# A nanobody meets a MerR family protein

Our target is a probable transcriptional regulator of the MerR family, from Alphaproteobacteria.

Target sequence: MDDDGEGKLLAISEMSDLFGVTLRTLRFYEEKGLINPVRKGARRFYTSRDVGRMRVILQAKKIGLTLVEIRRVIKLVEGGAPRRDQLLELKSICATQQDLLREQHALLQEQVAEVDSVVDSLEKLIAAS

Starting nanobody: EVQLLESGGGEVQPGGSLRLSCAASGFTLSDYLMSWYRQAPGKQREWVSTIYEQGGALYAESVKGRFTISRDNAKNTLYLQMSSLRAEDTAVYYCATPEIKLAFLFGDEIKYWGQGTLVTVKP

Predicted complex (target, then binder):
């Protein structure tokens, strides 16, 4: 992709296959303005920029960022801010998400421990019945 | 430390097949996009194929239908299965990856290169 990716265009089916997403998902991201295919006749074609954006979208969704946050990330990296400022803001966004995910993980661990105890108690009651 | 080591090159007749391997160490290969490049004598290095984090692949037009990129995550190894080889496929083949797992930055510059493995297709 580093061979002048602006000259390489992907059809919607190639984009879908590349990222393992549905055509509906690609059209959803287009509708939301997150990817912007070029039109050649009736067909949509995706640029290397769209491929790069799709990688961002999927990584961001994997860590639980919302569409609003994903749009903010794309604007940040496409903006003209100095690289250090871009990195600091990206770190801030990701660190906030990291804290949230760690809190959710701790809560899930508590829930697993509680349900394990309940199941153990039920097994003892069944054995005594 | 990140290291990439290619192997599997050699001499082959036209129409033959070879499978190149690239053993990766110092990182989890499936977390990054991985690429093959090649450089023929006297020519600039050219892109051959890329496998993406999700497992989808893209190919240069000159190799599409003849080459298959794949990986084995348990062995942390990238492969290039080459078939229907032609004289113009003669080159040193390199595996390559960007430095960071940050798709967010768009410009994933290739940072790490292997030392290369020579493929020669006899006339």
């Amino acid at each position: 992709m580093d061979d002048d990716g602006e000259g390489k265009l992907l059809a919607i089916s190639e984009m879908s296959d590349l990222f393992g997403v549905t055509l509906r998902t690609l059209r959803f991201y287009e509708e939301k303005g997150l990817i912007n295919p070029v039109r050649k006749g009736a067909r949509r074609f995706y640029t290397s920029r769209d491929v790069g954006r799709m990688r961002v979208i999927l990584q961001a969704k994997k860590i639980g960022l919302t569409l609003v946050e994903i749009r903010r990330v794309i604007k940040l990296v496409e903006g003209g801010a100095p690289r250090r400022d871009q990195l600091l803001e990206l770190k801030s966004i990701c660190a906030t998400q990291q804290d949230l995910l760690r809190e959710q993980h701790a809560l899930l661990q508590e829930q697993v421990a509680e349900v394990d105890s309940v199941v153990d108690s039920l097994e003892k009651l069944i054995a005594a019945s | 430390e990140v290291q990439l080591l290619e192997s599997g090159g050699g001499e082959v007749q036209p129409g033959g097949s070879l499978r190149l391997s690239c053993a990766a160490s110092g990182f989890t290969l499936s977390d990054y996009l991985m690429s093959w490049y090649r450089q023929a004598p006297g020519k600039q290095r050219e892109w051959v194929s890329t496998i993406y984090e999700q497992g989808g692949a893209l190919y240069a037009e000159s190799v599409k239908g003849r080459f298959t990129i794949s990986r084995d995550n348990a062995k942390n190894t990238l492969y290039l299965q080459m078939s229907s080889l032609r004289a113009e496929d003669t080159a040193v083949y390199y595996c390559a990856t960007p430095e960071i797992k940050l798709a967010f930055l768009f410009g994933d510059e290739i940072k790490y290169w292997g030392q290369g493995t020579l493929v020669t297709v006899k006339p």

Every structure and binding change here is a computer prediction, not a measurement.

## The CDR3 loop and its neighbours

We begin in CDR3, numbering each chain sequentially, with L to G at position 105 and F to R at 106. The leucine rests against target L87, the phenylalanine against target G52, R53, V56, V77 and E78. Following these mutations, the nanobody is predicted to bind about as strongly as before, so the start remains the running best. Both new residues merely graze the target, suggesting that the old packing is dispensable.

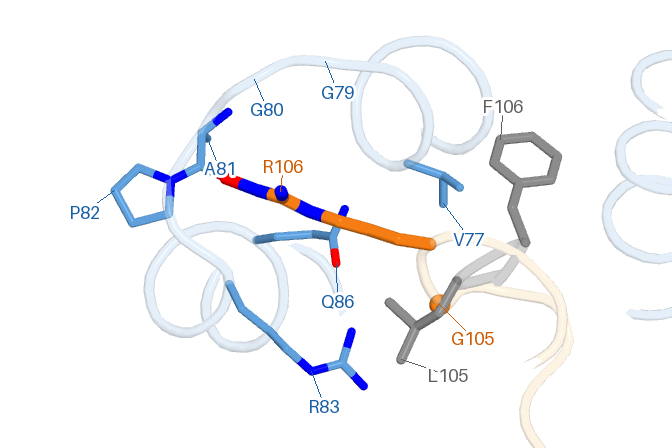
F to R at 106 and L to G at 105 near target V77 and R83, with old side chains gray, new ones orange and target residues blue. Each close-up shows one of several predicted models, with close polar atoms joined by dashes; the discussion ignores those that don't recur across predictions.

Next come L to V at 33, F to D at 104 and L to K at 105. Binder L33 and L105 touch target R55 and L87 respectively, while F104 sits among target V56, Q59, A60, V73, L90 and C94. The predicted change in binding is a large decrease. No reliable complex emerges. A charge in that greasy pocket is my main suspect, though it is not tested alone.

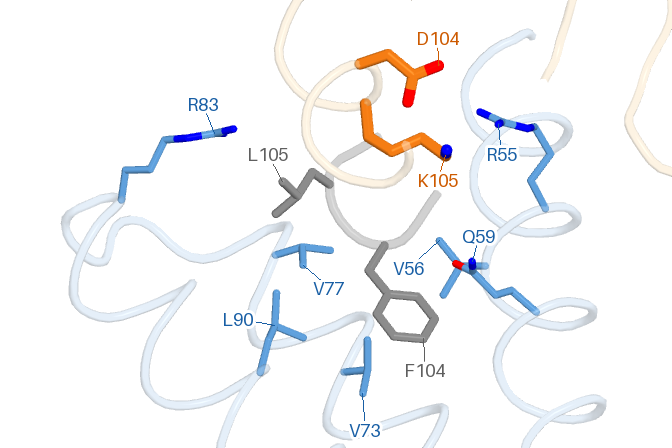
F to D at 104 and L to K at 105, laid onto the earlier pose near target V56, V73 and L90.

In CDR2, take Q to A at 54, A to T at 57 and L to A at 58. The glutamine meets target F19 and L58, the alanine brushes target L18, and the binder's own L58 covers target L10 and L18. In this binder, the mutations are expected to reduce binding. A54 keeps only F19, T57 still brushes L18, and A58 has no lasting contact. Shorter side chains probably leave this hydrophobic patch underfilled.

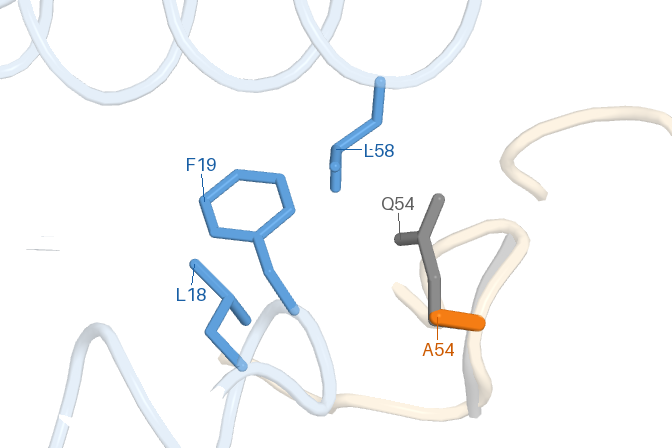
Q to A at 54 beside target L18, F19 and L58.

Now try A to S at 103 and F to I at 106. The alanine lies against target R55 and Q59, hydrogen bonding to Q59 through its backbone; F106 covers the patch around target V56 and V77. The modelled nanobody binds more weakly. S103 loses that bond, I106 shifts to target L87, and F104 leaves target C94, so the loop may sit less snugly.

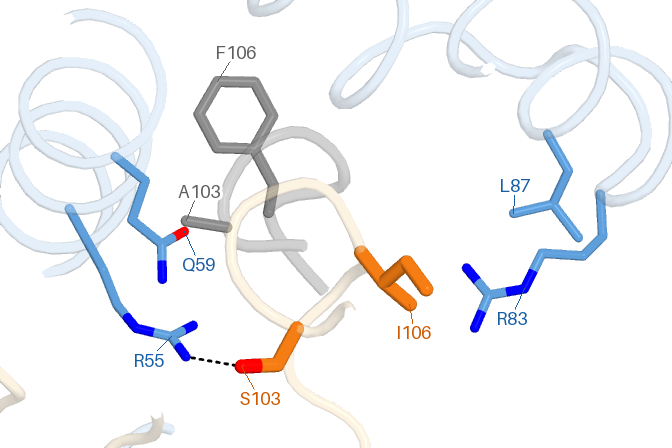
F to I at 106 and A to S at 103 near target Q59 and L87, with the old binder laid onto the new pose.

Consider I to Y at 100, L to T at 102 and F to P at 106. I100 has no steady target partner, L102 grazes target Q59, and F106 covers the same patch. Here the computed change in binding is an increase, and this becomes the running best. T102 hydrogen bonds to Q59 and the P106 backbone to target R83; Y100 stays clear, and L105 loses its packing against target L87. The new bonds or a stiffer loop could explain the gain.

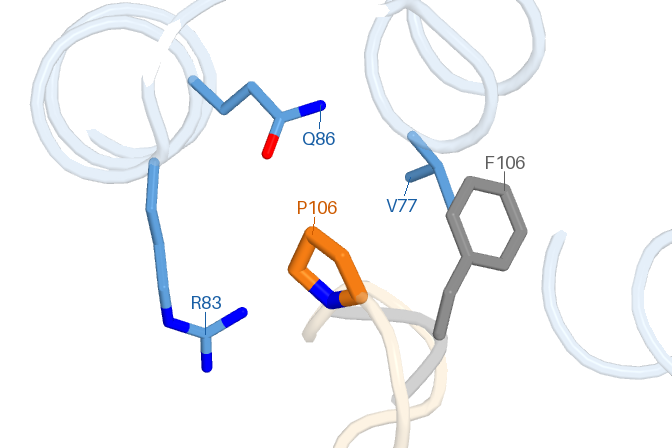
F to P at 106 near target V77, R83 and Q86, with the old binder laid onto the new pose.

## The L18 patch and the pocket by Q59

On that background come G to A at 56 and L to K at 58. The glycine skims target D17 and L18; the leucine covers target L10 and L18. The pair sharply reduces predicted binding. With no trustworthy pose, we can only infer that lysine suits those leucines poorly, or that position 56 has little room.

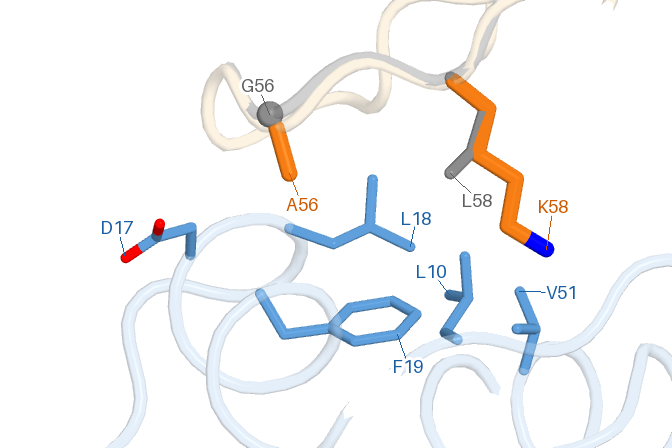
L to K at 58 and G to A at 56, laid onto the earlier pose near target L10, D17 and L18.

What about T to L at 102 and A to L at 103? Both old residues hydrogen bond to target Q59, and A103 also nestles against target R55 and V56. With these mutations, the nanobody is predicted to bind more weakly. Both bonds disappear, and L103 packs only against Q59, although L105 gains target L90. Leucine may be too bulky at 103.

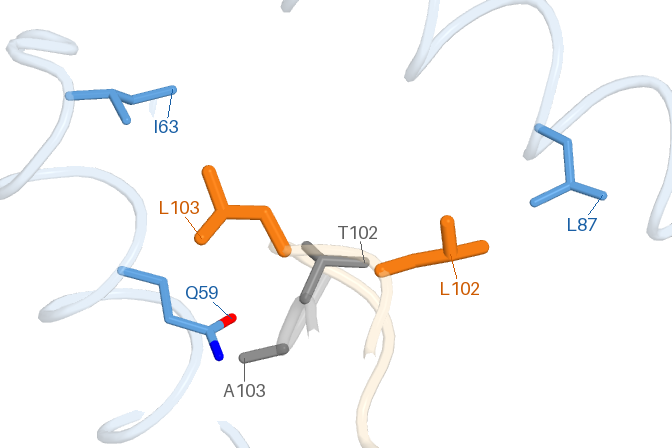
A to L at 103 and T to L at 102 near target Q59 and I63, with the old binder laid onto the new pose.

Now take L to F at 58 and F to V at 104. The leucine covers target L10 and L18; the phenylalanine fills its pocket, here including target I63. The expected change is a steep fall in binding. The variant cannot be placed confidently. Both replacements are hydrophobic, so size and shape probably matter at one site or both.

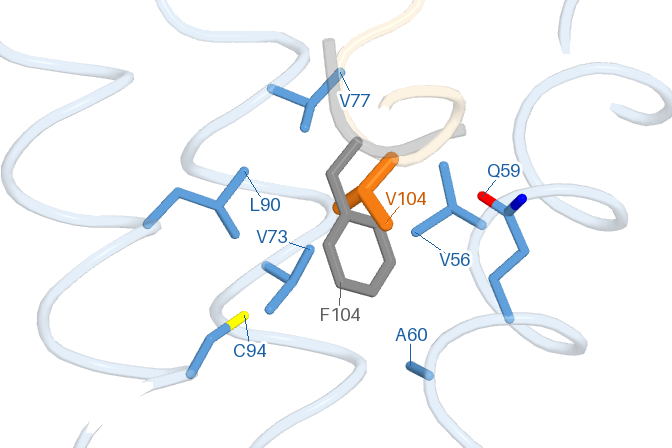
F to V at 104 among target V56, A60, V73 and L90.

Another variant combines E to W at 53, G to V at 56 and T to D at 102. The old residues respectively form a salt bridge with target R55, skim target D17 and L18, and bond to target Q59. Together, the mutations greatly reduce modelled binding. No dependable pose remains; the missing salt bridge and crowding at 56 are both plausible causes.

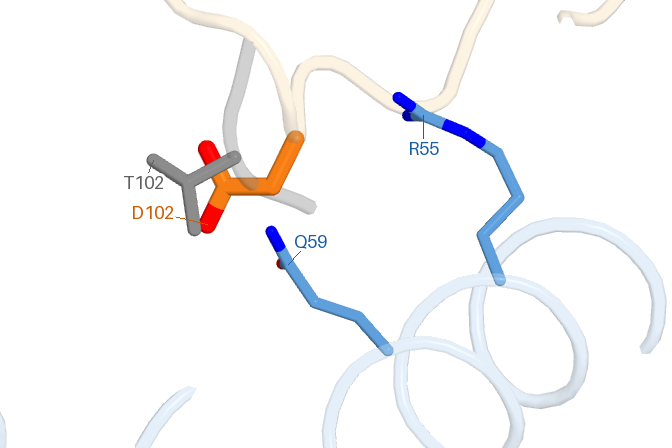
T to D at 102, laid onto the earlier pose beside target R55 and Q59.

## Around target R55

Further along CDR3, we have D to P at 108 and I to P at 110. D108 forms a salt bridge with target R55, while I110 has no steady partner. Following this pair, the nanobody is predicted to bind more strongly, giving a new running best. P108 only brushes R55 and P110 stays clear, so contacts do not explain the gain. Perhaps the prolines steady the loop.

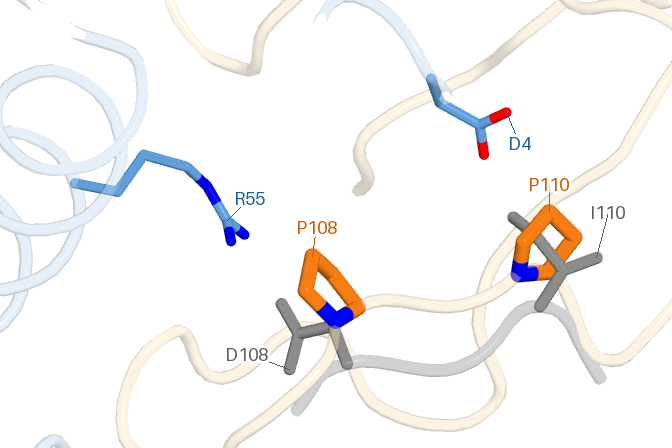
D to P at 108 and I to P at 110, with target D4 and R55.

Next are Y to R at 52 and L to V at 105. The tyrosine lies against target L18, F19, V51 and R55; the leucine just reaches target L87. The computed change in binding is a large decrease. There is no convincing pose, but arginine would plausibly sacrifice aromatic packing and bring positive charge near R55.

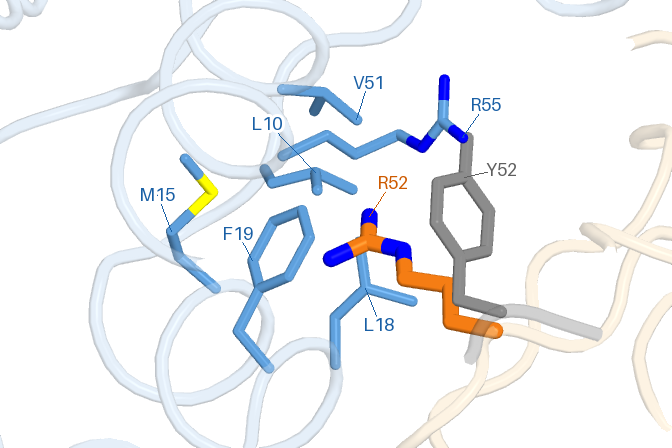
Y to R at 52, laid onto the earlier pose among target L18, F19, V51 and R55.

Then come L to T at 33, Y to P at 52 and Y to M at 59. L33 leans on target R55, Y52 occupies the patch just described, and the Y59 backbone bonds to target K8. In this binder, the combination cuts predicted binding severely. The pose is uncertain, and losing the ring at 52 is again a possible cause.

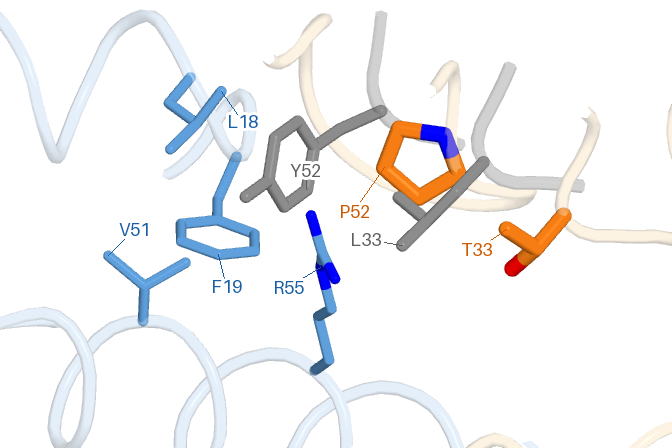
Y to P at 52 and L to T at 33 near target F19, V51 and R55.

Take Q to G at 54, A to L at 103 and L to G at 105. Q54 touches target F19, A103 fits against target R55, V56 and Q59, and L105 grazes target L87. This variant is expected to bind far more weakly. It finds no reliable placement. Bulk at 103 may again interfere, and the glycines may loosen the loops.

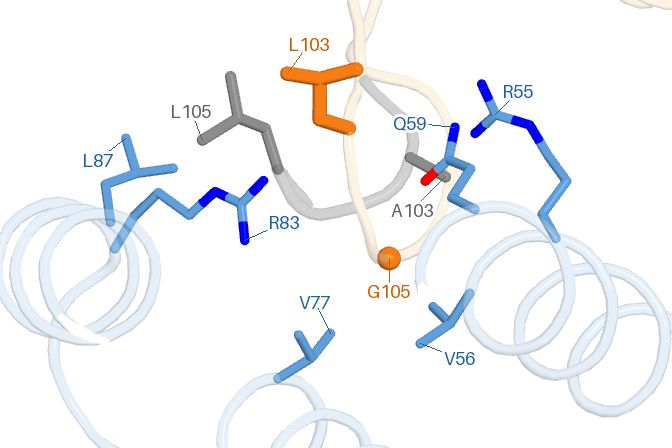
A to L at 103 and L to G at 105 near target R55, Q59 and L87.

Now for L to Q at 33, L to M at 58 and L to D at 105. In turn, these leucines touch target R55, cover target L10 and L18, and graze target L87. The predicted change in binding is a large drop. Yet Q33 hydrogen bonds to R55, and D105 forms a salt bridge with target R83. M58 trades L10 for target K8, and Y52 loses target F19. Apparently the polar gains cannot repay the lost hydrophobic packing.

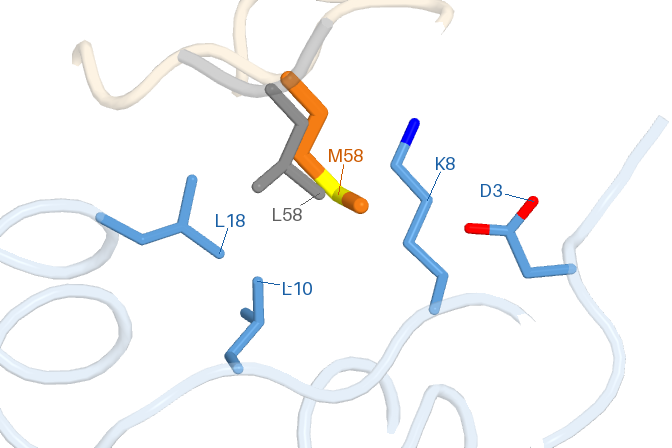
L to M at 58 beside target K8, L10 and L18.

## The edge from target V77 to R83

Consider T to L at 102, P to R at 106 and P to L at 110. T102 bonds to target Q59, P106 now only skims target R83 and Q86, and P110 stays clear. These mutations boost predicted binding, and the variant becomes the running best. R106 lies against target V77 and hydrogen bonds to the backbone of target E78 and G79, while binder E109 gains a salt bridge with R83. These additions may outweigh the bond lost at 102; L110 makes no steady contact.

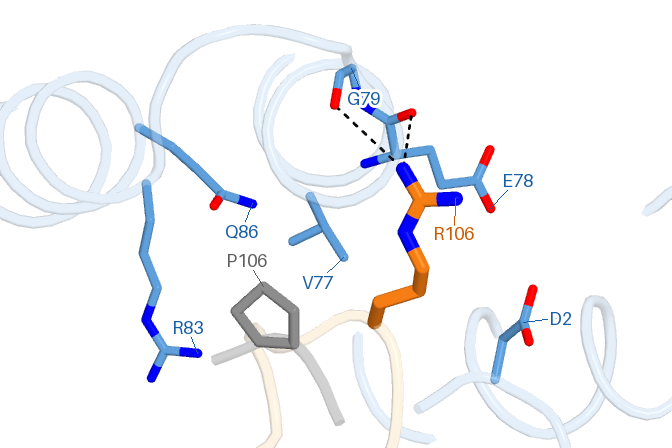
P to R at 106 beside target V77, E78 and G79.

Now try R to P at 106, P to D at 108 and K to I at 111. R106 holds that edge, P108 brushes target M1 and R55, and K111 has no steady partner. The modelled nanobody binds far more weakly. P106 keeps V77 without the hydrogen bonds, D108 only grazes R83, and I111 stays clear. Binder W47 gains target D2, but E109 loses its bridge and F104 loses target I63. Since P106 and D108 coexist in an earlier running best, their effect probably depends on the surrounding loop, including position 111.

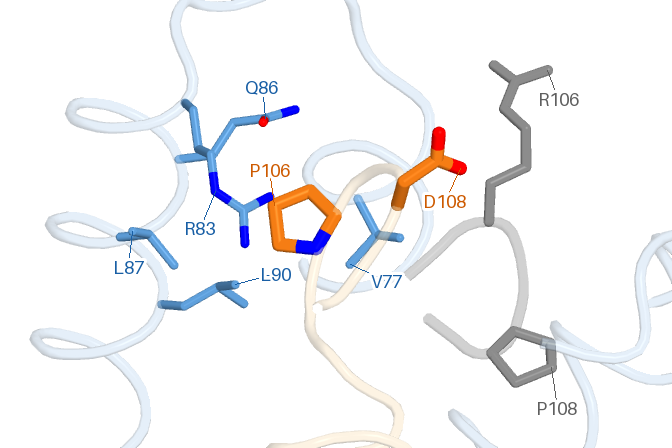
R to P at 106 and P to D at 108 near target V77 and R83, with the old binder laid onto the new pose.

## The whole interface

The overall best carries I to Y at 100, F to R at 106, D to P at 108 and I to L at 110, with leucine restored at 102. It is predicted to bind far more strongly than the start, through a confidently modelled interface.

Its sequence: EVQLLESGGGEVQPGGSLRLSCAASGFTLSDYLMSWYRQAPGKQREWVSTIYEQGGALYAESVKGRFTISRDNAKNTLYLQMSSLRAEDTAVYYCATPEYKLAFLRGPELKYWGQGTLVTVKP

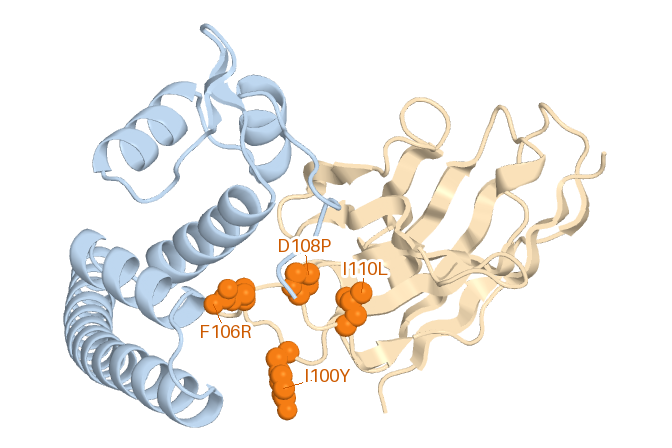
The whole complex, with the target pale blue, the binder pale orange and side chains that differ from the start as orange spheres.

So what does this target want? The predictions favor aromatic F104 in the pocket around target V56, A60 and V73, with small A103 bonding through its backbone to target Q59. They favor aromatic Y52 and aliphatic L58 on the binder, covering target L10, L18 and F19, and L33 and acidic E53 against target R55. At the edge, they favor R106 reaching the target backbone and E109 pairing with target R83.

Because the mutations come in groups, individual roles remain inferences. Still, the predictions argue against charging or shrinking the hydrophobic anchors, enlarging position 103, or trading hydrophobic packing for extra polar contacts.